Scientist: The target is a GNAT family N-acetyltransferase from Oceanobacillus.

Target sequence: MKVMPVKHATYEQLDDFLTRNDRIDKPLLFDKGFVVEIGGRIEASFILDELDSGGYWLKQLYITQSHAAKLPVLLETILQIARKQEAKIVYVHSHQPVVDILLESLDFQQEKNKQNIPEKSVTSGCWWSYHVS

Starting minibinder: MSREELYKELRKLAKPFADYVRQLREFNGGFPEVSEEELIEWLEDAFLSMSEEEARLFIKVLKAFAKALEEEEQ

Predicted starting complex, target first:
């Protein structure tokens, strides 16, 4: 598993991935995104969107269905990348029970106080956080 | 725990793994149903690409998901 900024991937690698996954928001991915190479092919992507106070919002985390088993490992890798970028906290917003179970099992904490979330206009779903240090 | 023992543990979690994959699929709409053979191949291929530490992490997640499924059946 190799994680790299989108700008480090070849056009051919990106085209292959985006053609298979046409629901991905391309402008934000190209601006702040990362891609994940598994077995010589891009099979996952995510965005680390930096917030003003040393936090990050992990957005648009996607992994292909055939590699879903690697999602917990990918999440731990993302936290290490955030740590290297001197992040204090990583936020995730979730609309899916399967994602809530995943995040809880990886020791993310649910944010119950809406004053402590990175985007207060997002009122549905659940917010989760991980203190990186 | 040996690598063989880890694989045996993971194989016991094949049903939770199938539900995990299905739930991700349902969010994105009607994907084709994945055969049992394909799921076992995905599980085996994933295990072969994992370190011992990575495999333990995935097993932990599947056990958490299996527990949640059991509680819903009650």
């Amino acid at each position: 598993m190799k994680v790299m900024p989108v700008k480090h991937a070849t056009y051919e690698q990106l085209d292959d991935f985006l053609t298979r996954n046409d629901r991905i928001d391309k402008p934000l991915l190209f601006d702040k995104g990362f891609v994940v190479e598994i077995g010589g092919r891009i099979e996952a992507s995510f965005i680390l969107d930096e917030l003003d106070s040393g936090g990050y919002w992990l957005k648009q985390l996607y992994i292909t269905q055939s590699h879903a088993a690697k999602l917990p490992v990918l999440l731990e890798t993302i936290l290490q990348i955030a740590r290297k970028q001197e992040a204090k906290i990583v936020y995730v917003h979730s609309h899916q029970p399967v994602v809530d179970i995943l995040l809880e099992s990886l020791d993310f904490q649910q944010e119950k106080n809406k004053q402590n979330i990175p985007e207060k206009s997002v009122t549905s779903g659940c917010w989760w956080s991980y203190h990186v240090s | 725990m040996s690598r063989e023992e880890l694989y045996k543990e993971l194989r016991k979690l094949a049903k939770p793994f199938a539900d995990y994959v299905r739930q991700l699929r349902e969010f994105n709409g009607g994907f084709p149903e994945v055969s049992e053979e394909e799921l076992i191949e995905w599980l085996e291929d994933a295990f072969l690409s994992m370190s011992e530490e990575e495999a333990r992490l995935f097993i932990k997640v599947l056990k958490a998901f299996a527990k949640a499924l059991e509680e819903e059946e009650q």

The structures and binding outcomes are all computed predictions, and none has been measured.

The first trial is P32K, at a binder loop proline with no lasting target contact. What happens?

Colleague: It is predicted to strengthen binding and becomes the baseline, the design to beat. K32 hydrogen-bonds through its backbone to target Q65, and binder D45 gains a salt bridge to target K70. Proline lacks a backbone NH and restricts the chain, so removing it may matter more than adding a charge.

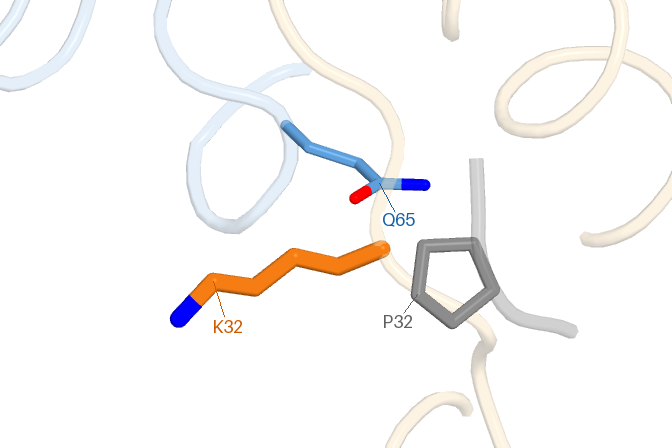
P32K beside target Q65, with the old side chain gray, the new one orange and target residues blue. Here and below, any dashes link polar atoms that lie close in one sampled model; the text goes by what most predictions agree on, which may be fewer bonds.

Scientist: Next come V21Y and V61M. V21, in helix 1, rests against target Q65, and V61, in helix 3, against target P72 and L102.

Colleague: The pair is predicted to weaken binding sharply. Both keep their partners, and Y21 adds a hydrogen bond to target Q65, but binder Y20 loses its packing with target A68. The larger side chains may crowd the interface, though neither can be blamed individually.

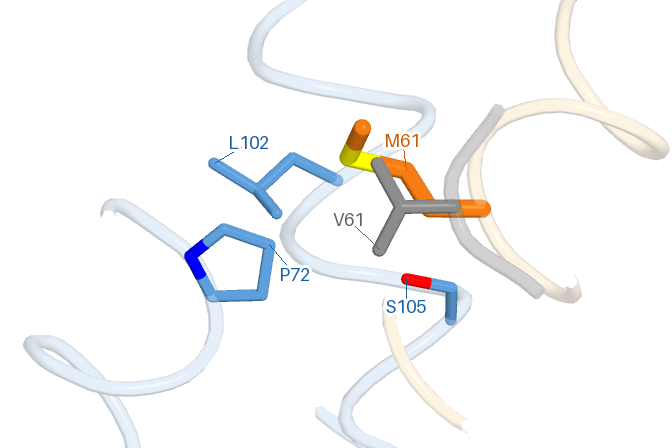
V61M with target P72, L102 and S105.

Scientist: What about K60N and F65Y in helix 3? K60 hydrogen-bonds to the backbone of target S105, and F65 lies against target V98 and I101.

Colleague: The prediction hardly moves, so the baseline stays. The shorter N60 has no stable contact, while Y65 keeps the same hydrophobic partners. The lysine's hydrogen bond seems dispensable here, unless the tyrosine compensates.

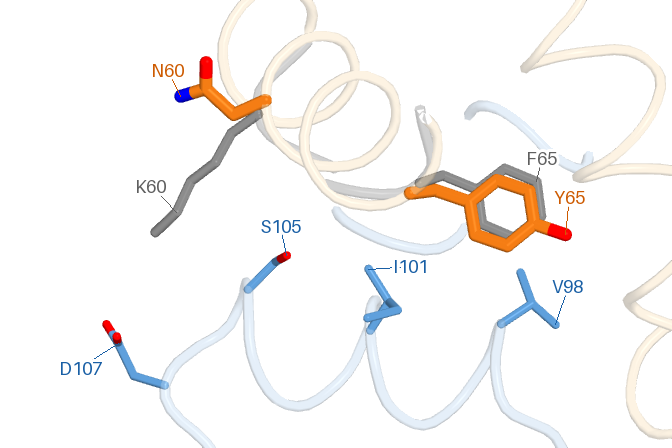
F65Y and K60N with target V98, I101, S105 and D107.

Scientist: Back in the loop, N28L comes with F31Y. N28 only brushes target Y62, I63 and Q65, and F31 has no regular partner.

Colleague: This comes out ahead in the prediction, and both are carried forward. L28 leans on target Q65 and forms a backbone hydrogen bond to target R23, which Y31 grazes along with Q65. Binder G29 now pairs backbone to backbone with target I63, and binder E26 bonds to target Q96. The pair probably seats the loop better along the target's strand.

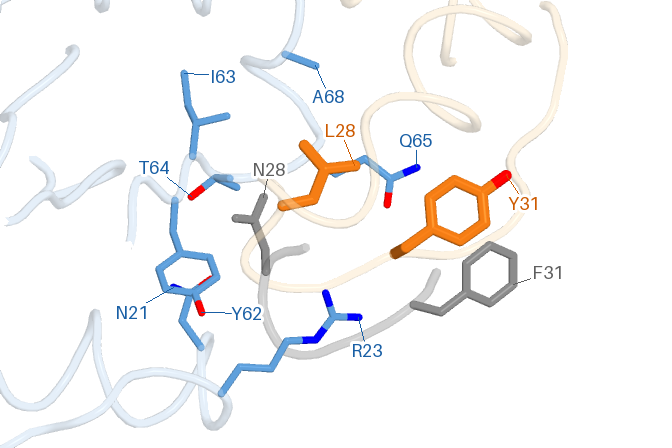
N28L and F31Y with target R23, Y62, I63, T64 and Q65.

Scientist: How does A46N fare? That helix 2 alanine makes only glancing contact with target A69 and K70.

Colleague: It is about level by the score and isn't kept. N46 fits against both and hydrogen-bonds to target K70 and the backbone of target S66. But binder D45 loses its salt bridge to K70, so the changes may cancel.

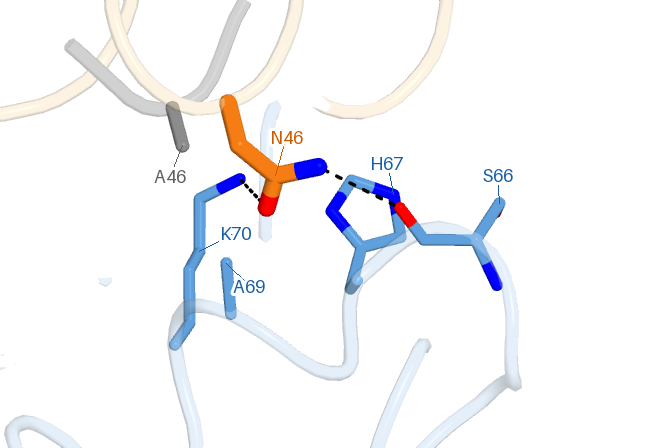
A46N with target S66, A69 and K70.

Scientist: Now take Y31Q, D45E, A46P and K60M together. Y31 skims target R23 and Q65, D45 has that salt bridge, A46 skims target A69 and K70, and K60 touches and bonds to target S105.

Colleague: They are predicted to impair binding severely. No reliable arrangement of the complex emerges, so there are no new contacts to interpret. Proline could disrupt helix 2, but its effect can't be separated from the rest.

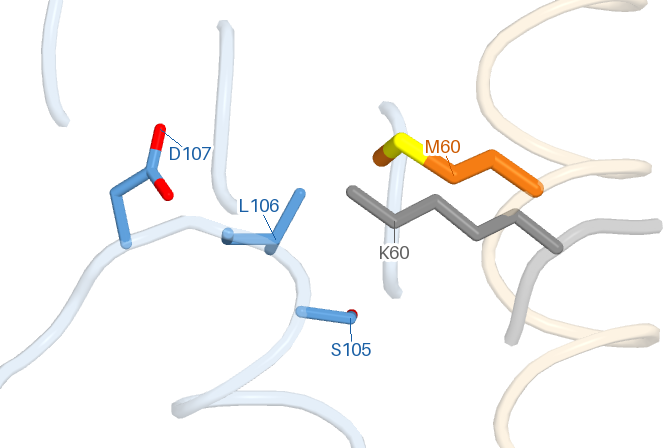
K60M with target S105, L106 and D107.

Scientist: And G29A with F58L? The loop glycine pairs with the backbone of target I63, and F58, in helix 3, sits against target A69.

Colleague: Predicted binding is essentially unchanged, and the baseline stands. A29 keeps the pairing and nestles against target F17, N21 and T64, while L58 still meets target A69. However, binder Y20 lets go of target A68, and binder E26 of target Q96, which may offset the new packing.

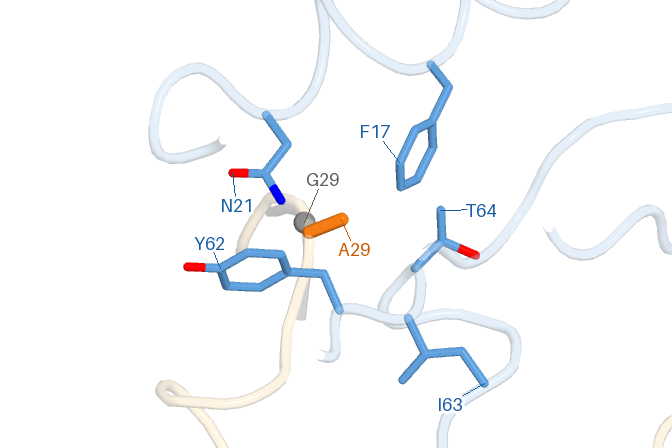
G29A with target F17, N21, I63 and T64.

Scientist: Suppose G29A and F58L are joined by Q23E and F27M in helix 1. Q23 touches target V98. F27 contacts target L61, L71 and V99 and pairs with the backbone of target I63.

Colleague: That set is predicted to improve binding and becomes the baseline. E23 stays on target V98, and M27 retains target L61 and the I63 pairing. A29 packs as in the previous trial but now also bonds to the backbone of target Q65. Since G29A and F58L were neutral together, Q23E, F27M or both appear to tip the balance. Perhaps the flexible methionine lets the loop settle closer.

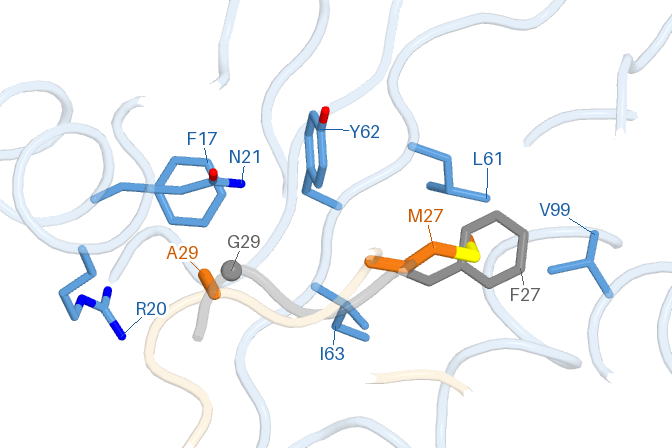
F27M and G29A with target F17, N21, L61, I63 and V99.

Scientist: Next are F17Y, Y31M, F65H and A68I. Binder F17 meets target A69, Y31 meets target Q65, binder F65 meets target V98, and binder A68 just reaches target I101.

Colleague: The design is far inferior by the score. Y17 adds a hydrogen bond to the backbone of target A69, and I68 contacts target I101 and E104. But M31 and binder V21 loosen from target Q65, and H65 trades target V98 for I101. The more polar histidine may suit that hydrophobic patch poorly, though it isn't tested alone.

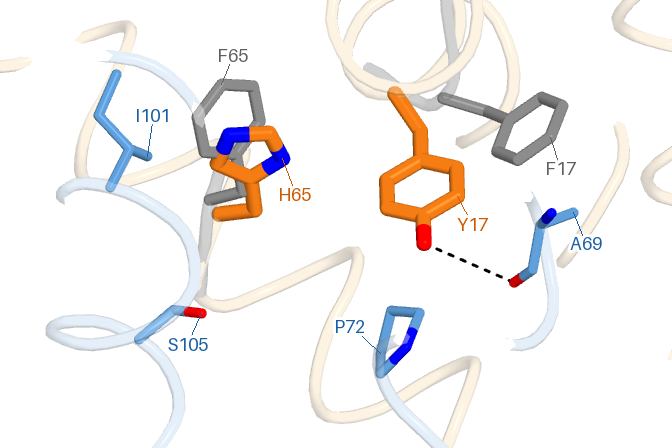
F65H and F17Y with target A69, P72 and I101, the old binder laid onto the new pose.

Scientist: What of L58F and A64R in helix 3? L58 touches target A69, and A64 lies at the fringe of target I101 and S105.

Colleague: They fall well behind in the prediction. F58 contacts target V73 instead. R64 bonds to the backbone of target S105 and forms a salt bridge with target D107, while binder K60 loses its hold on S105. Earlier baselines tolerated F58, which casts suspicion on the bulky arginine, but the surroundings have changed since.

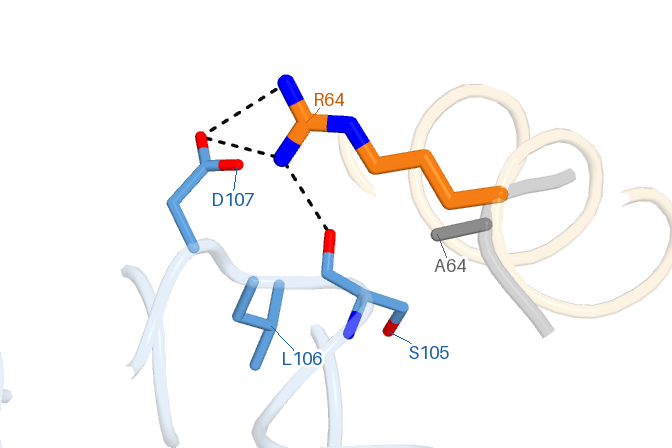
A64R with target S105, L106 and D107, the old binder laid onto the new pose.

Scientist: Then come E26G and L57T. E26, in helix 1, has a backbone hydrogen bond to target R23, and L57, in helix 3, lies across target P72, E76 and L106.

Colleague: There is little predicted difference, and neither is adopted. G26 keeps the bond, which needs no side chain. The smaller T57 only grazes the leucine's partners, suggesting that this packing contributes little.

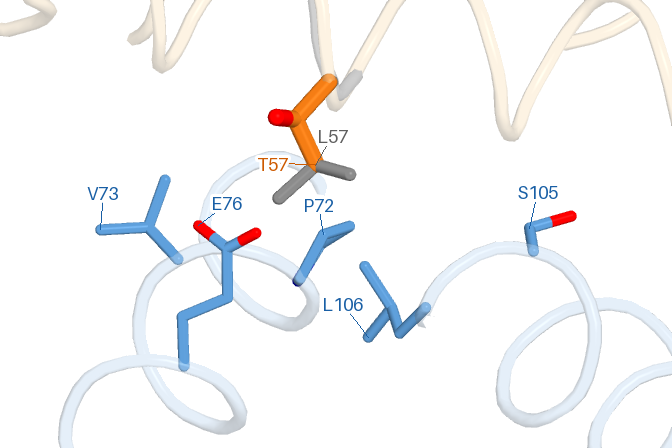
L57T with target P72, E76 and L106.

Scientist: What does V34K do? That loop valine has only faint contact with target Q65.

Colleague: It is predicted to weaken binding. The binder docks differently, with K34 brushing target Q80. Valine may help shape the loop, but such light contacts don't explain the result.

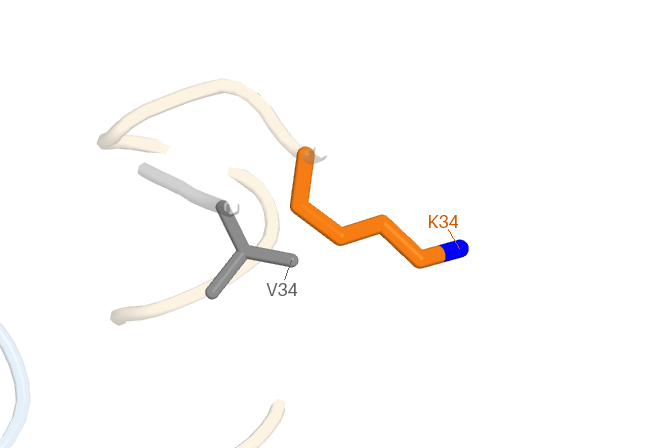
V34K, with the old binder laid onto the new pose and no target residue close enough to draw.

Scientist: A46N returns on the current baseline, where A46 sits against target K70.

Colleague: This time it is predicted to impair binding greatly. The binder takes another position, and N46 has no lasting partner. The alanine is now closer-fitting than when this substitution was neutral, so there may no longer be room for asparagine.

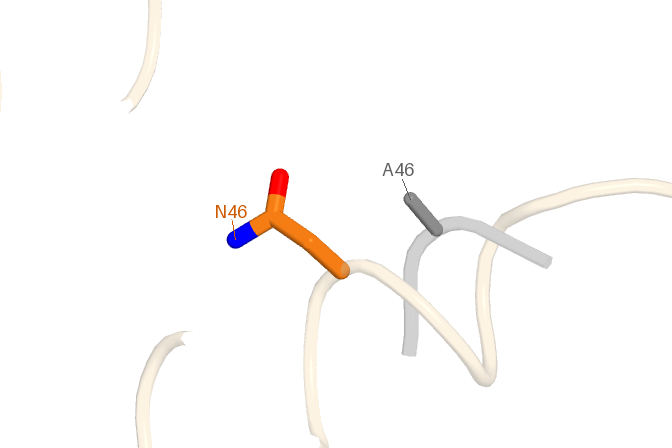
A46N, with the old binder laid onto the new pose and no target residue close enough to draw.

Scientist: How about L58I and K60R? L58 rests on target A69, while K60 touches target S105 and bonds to its backbone.

Colleague: They come out far behind in the prediction. The binder shifts, neither new residue holds a contact, and binder L57 leaves target E76. Losing the lysine's bond was tolerated earlier, so isoleucine, which branches near the backbone and suits helices less, is a plausible but unconfirmed cause.

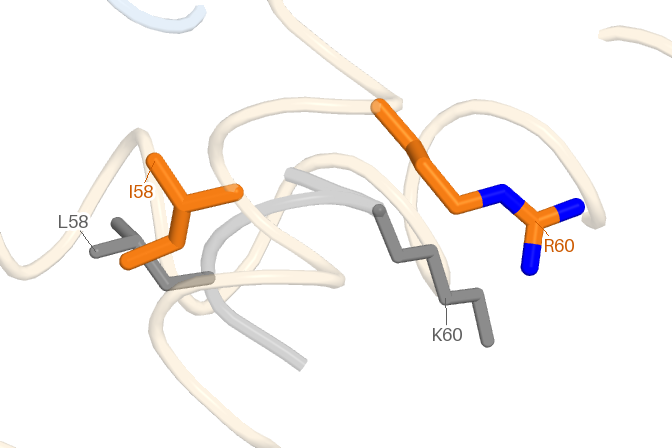
K60R and L58I, with the old binder laid onto the new pose and no target residue close enough to draw.

Scientist: Consider L24M, E26L, L28P and A46Q. L24 contacts target L71 and V98, E26 bonds to target R23, L28 lies against target Q65 and A68, and A46 against target K70.

Colleague: Predicted binding weakens markedly. In a shifted complex, M24 meets target V98 and V99, L26 meets target I63, and Q46 bonds to target S66 and K70. P28 makes no steady contact, and binder M27 loses both target L61 and its backbone pairing with I63. Proline may distort that stretch, although any of the substitutions could contribute.

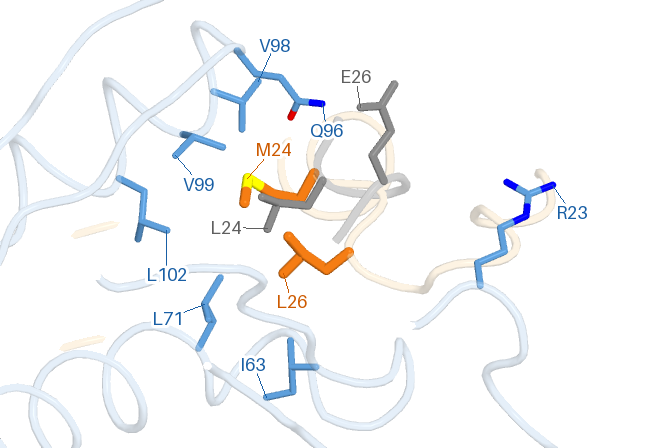
L24M and E26L with target R23, I63, L71, V98 and V99.

Scientist: And L57T alone, replacing the leucine on target P72, E76 and L106?

Colleague: It roughly ties with the baseline by the score and isn't kept. T57 again makes only light contact, which supports the idea that this position can do without a large hydrophobic side chain.

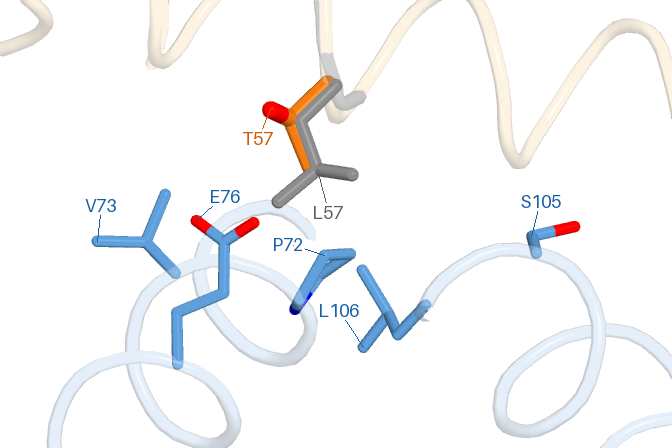
L57T with target P72, V73, E76 and L106.

Scientist: Now Y20Q, L24F, Y31R and L43M. Y20 skims target A68, L71, P72, V98 and L102. L24 contacts target L71 and V98, Y31 contacts target Q65, and L43, in helix 2, grazes target A69.

Colleague: The combination is inferior by the score. The binder sits differently, with Q20 and R31 lacking stable partners, F24 on target E76, and M43 on target K70 and V73. Reshaping the hydrophobic face of helix 1 may undo the original fit, but no single cause is isolated.

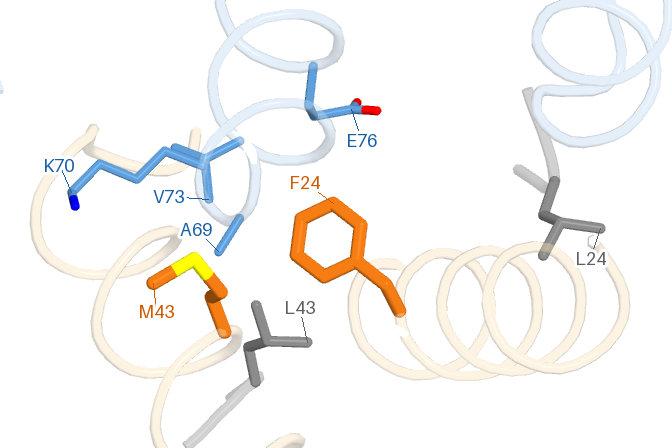
L24F and L43M with target K70, V73 and E76, the old binder laid onto the new pose.

Scientist: Which design is best overall?

Colleague: The one carrying Q23E, F27M, N28L, G29A, F31Y, P32K and F58L. It is predicted to bind far more strongly than the start, with a confidently modelled interface.

Its sequence is: MSREELYKELRKLAKPFADYVRELREMLAGYKEVSEEELIEWLEDAFLSMSEEEARLLIKVLKAFAKALEEEEQ

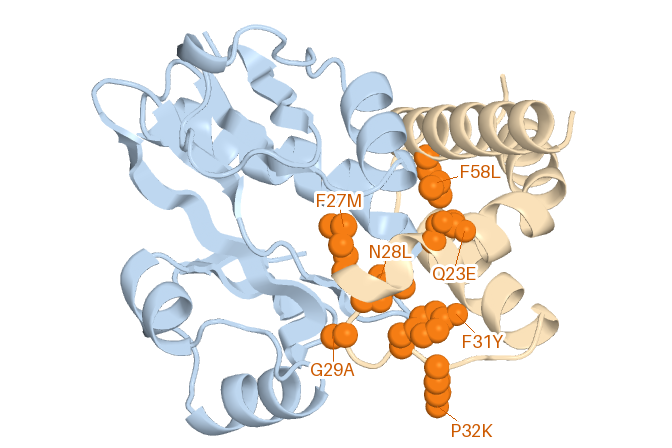
The whole final complex, with the target pale blue, the binder pale orange and side chains that differ from the start as orange spheres.

Scientist: So what does this target want from a binder?

Colleague: The predictions favor a binder whose backbone pairs with target I63 and Q65, here through M27, A29 and K32. That stretch seems to suit a flexible hydrophobic residue at 27, leucine at 28, a small residue at 29, tyrosine at 31 and freedom from proline at 32, though most of these were tested in combination.

They also favor nonpolar cover for the target's helices: binder L24 and F65 on target V98, binder V61 on target P72 and L102, and binder F17 and L58 on target A69. Binder V21 and W42 rest on target Q65, and position 46 is safest as alanine beside target K70. Positions 26 and 57 appear more forgiving.

The predictions argue against lysine at 34 and, less certainly, against proline at 28 or 46 and extra bulk at 21, 61 or 64. An added hydrogen bond or salt bridge is not enough to favor a substitution if it disturbs the surrounding fit.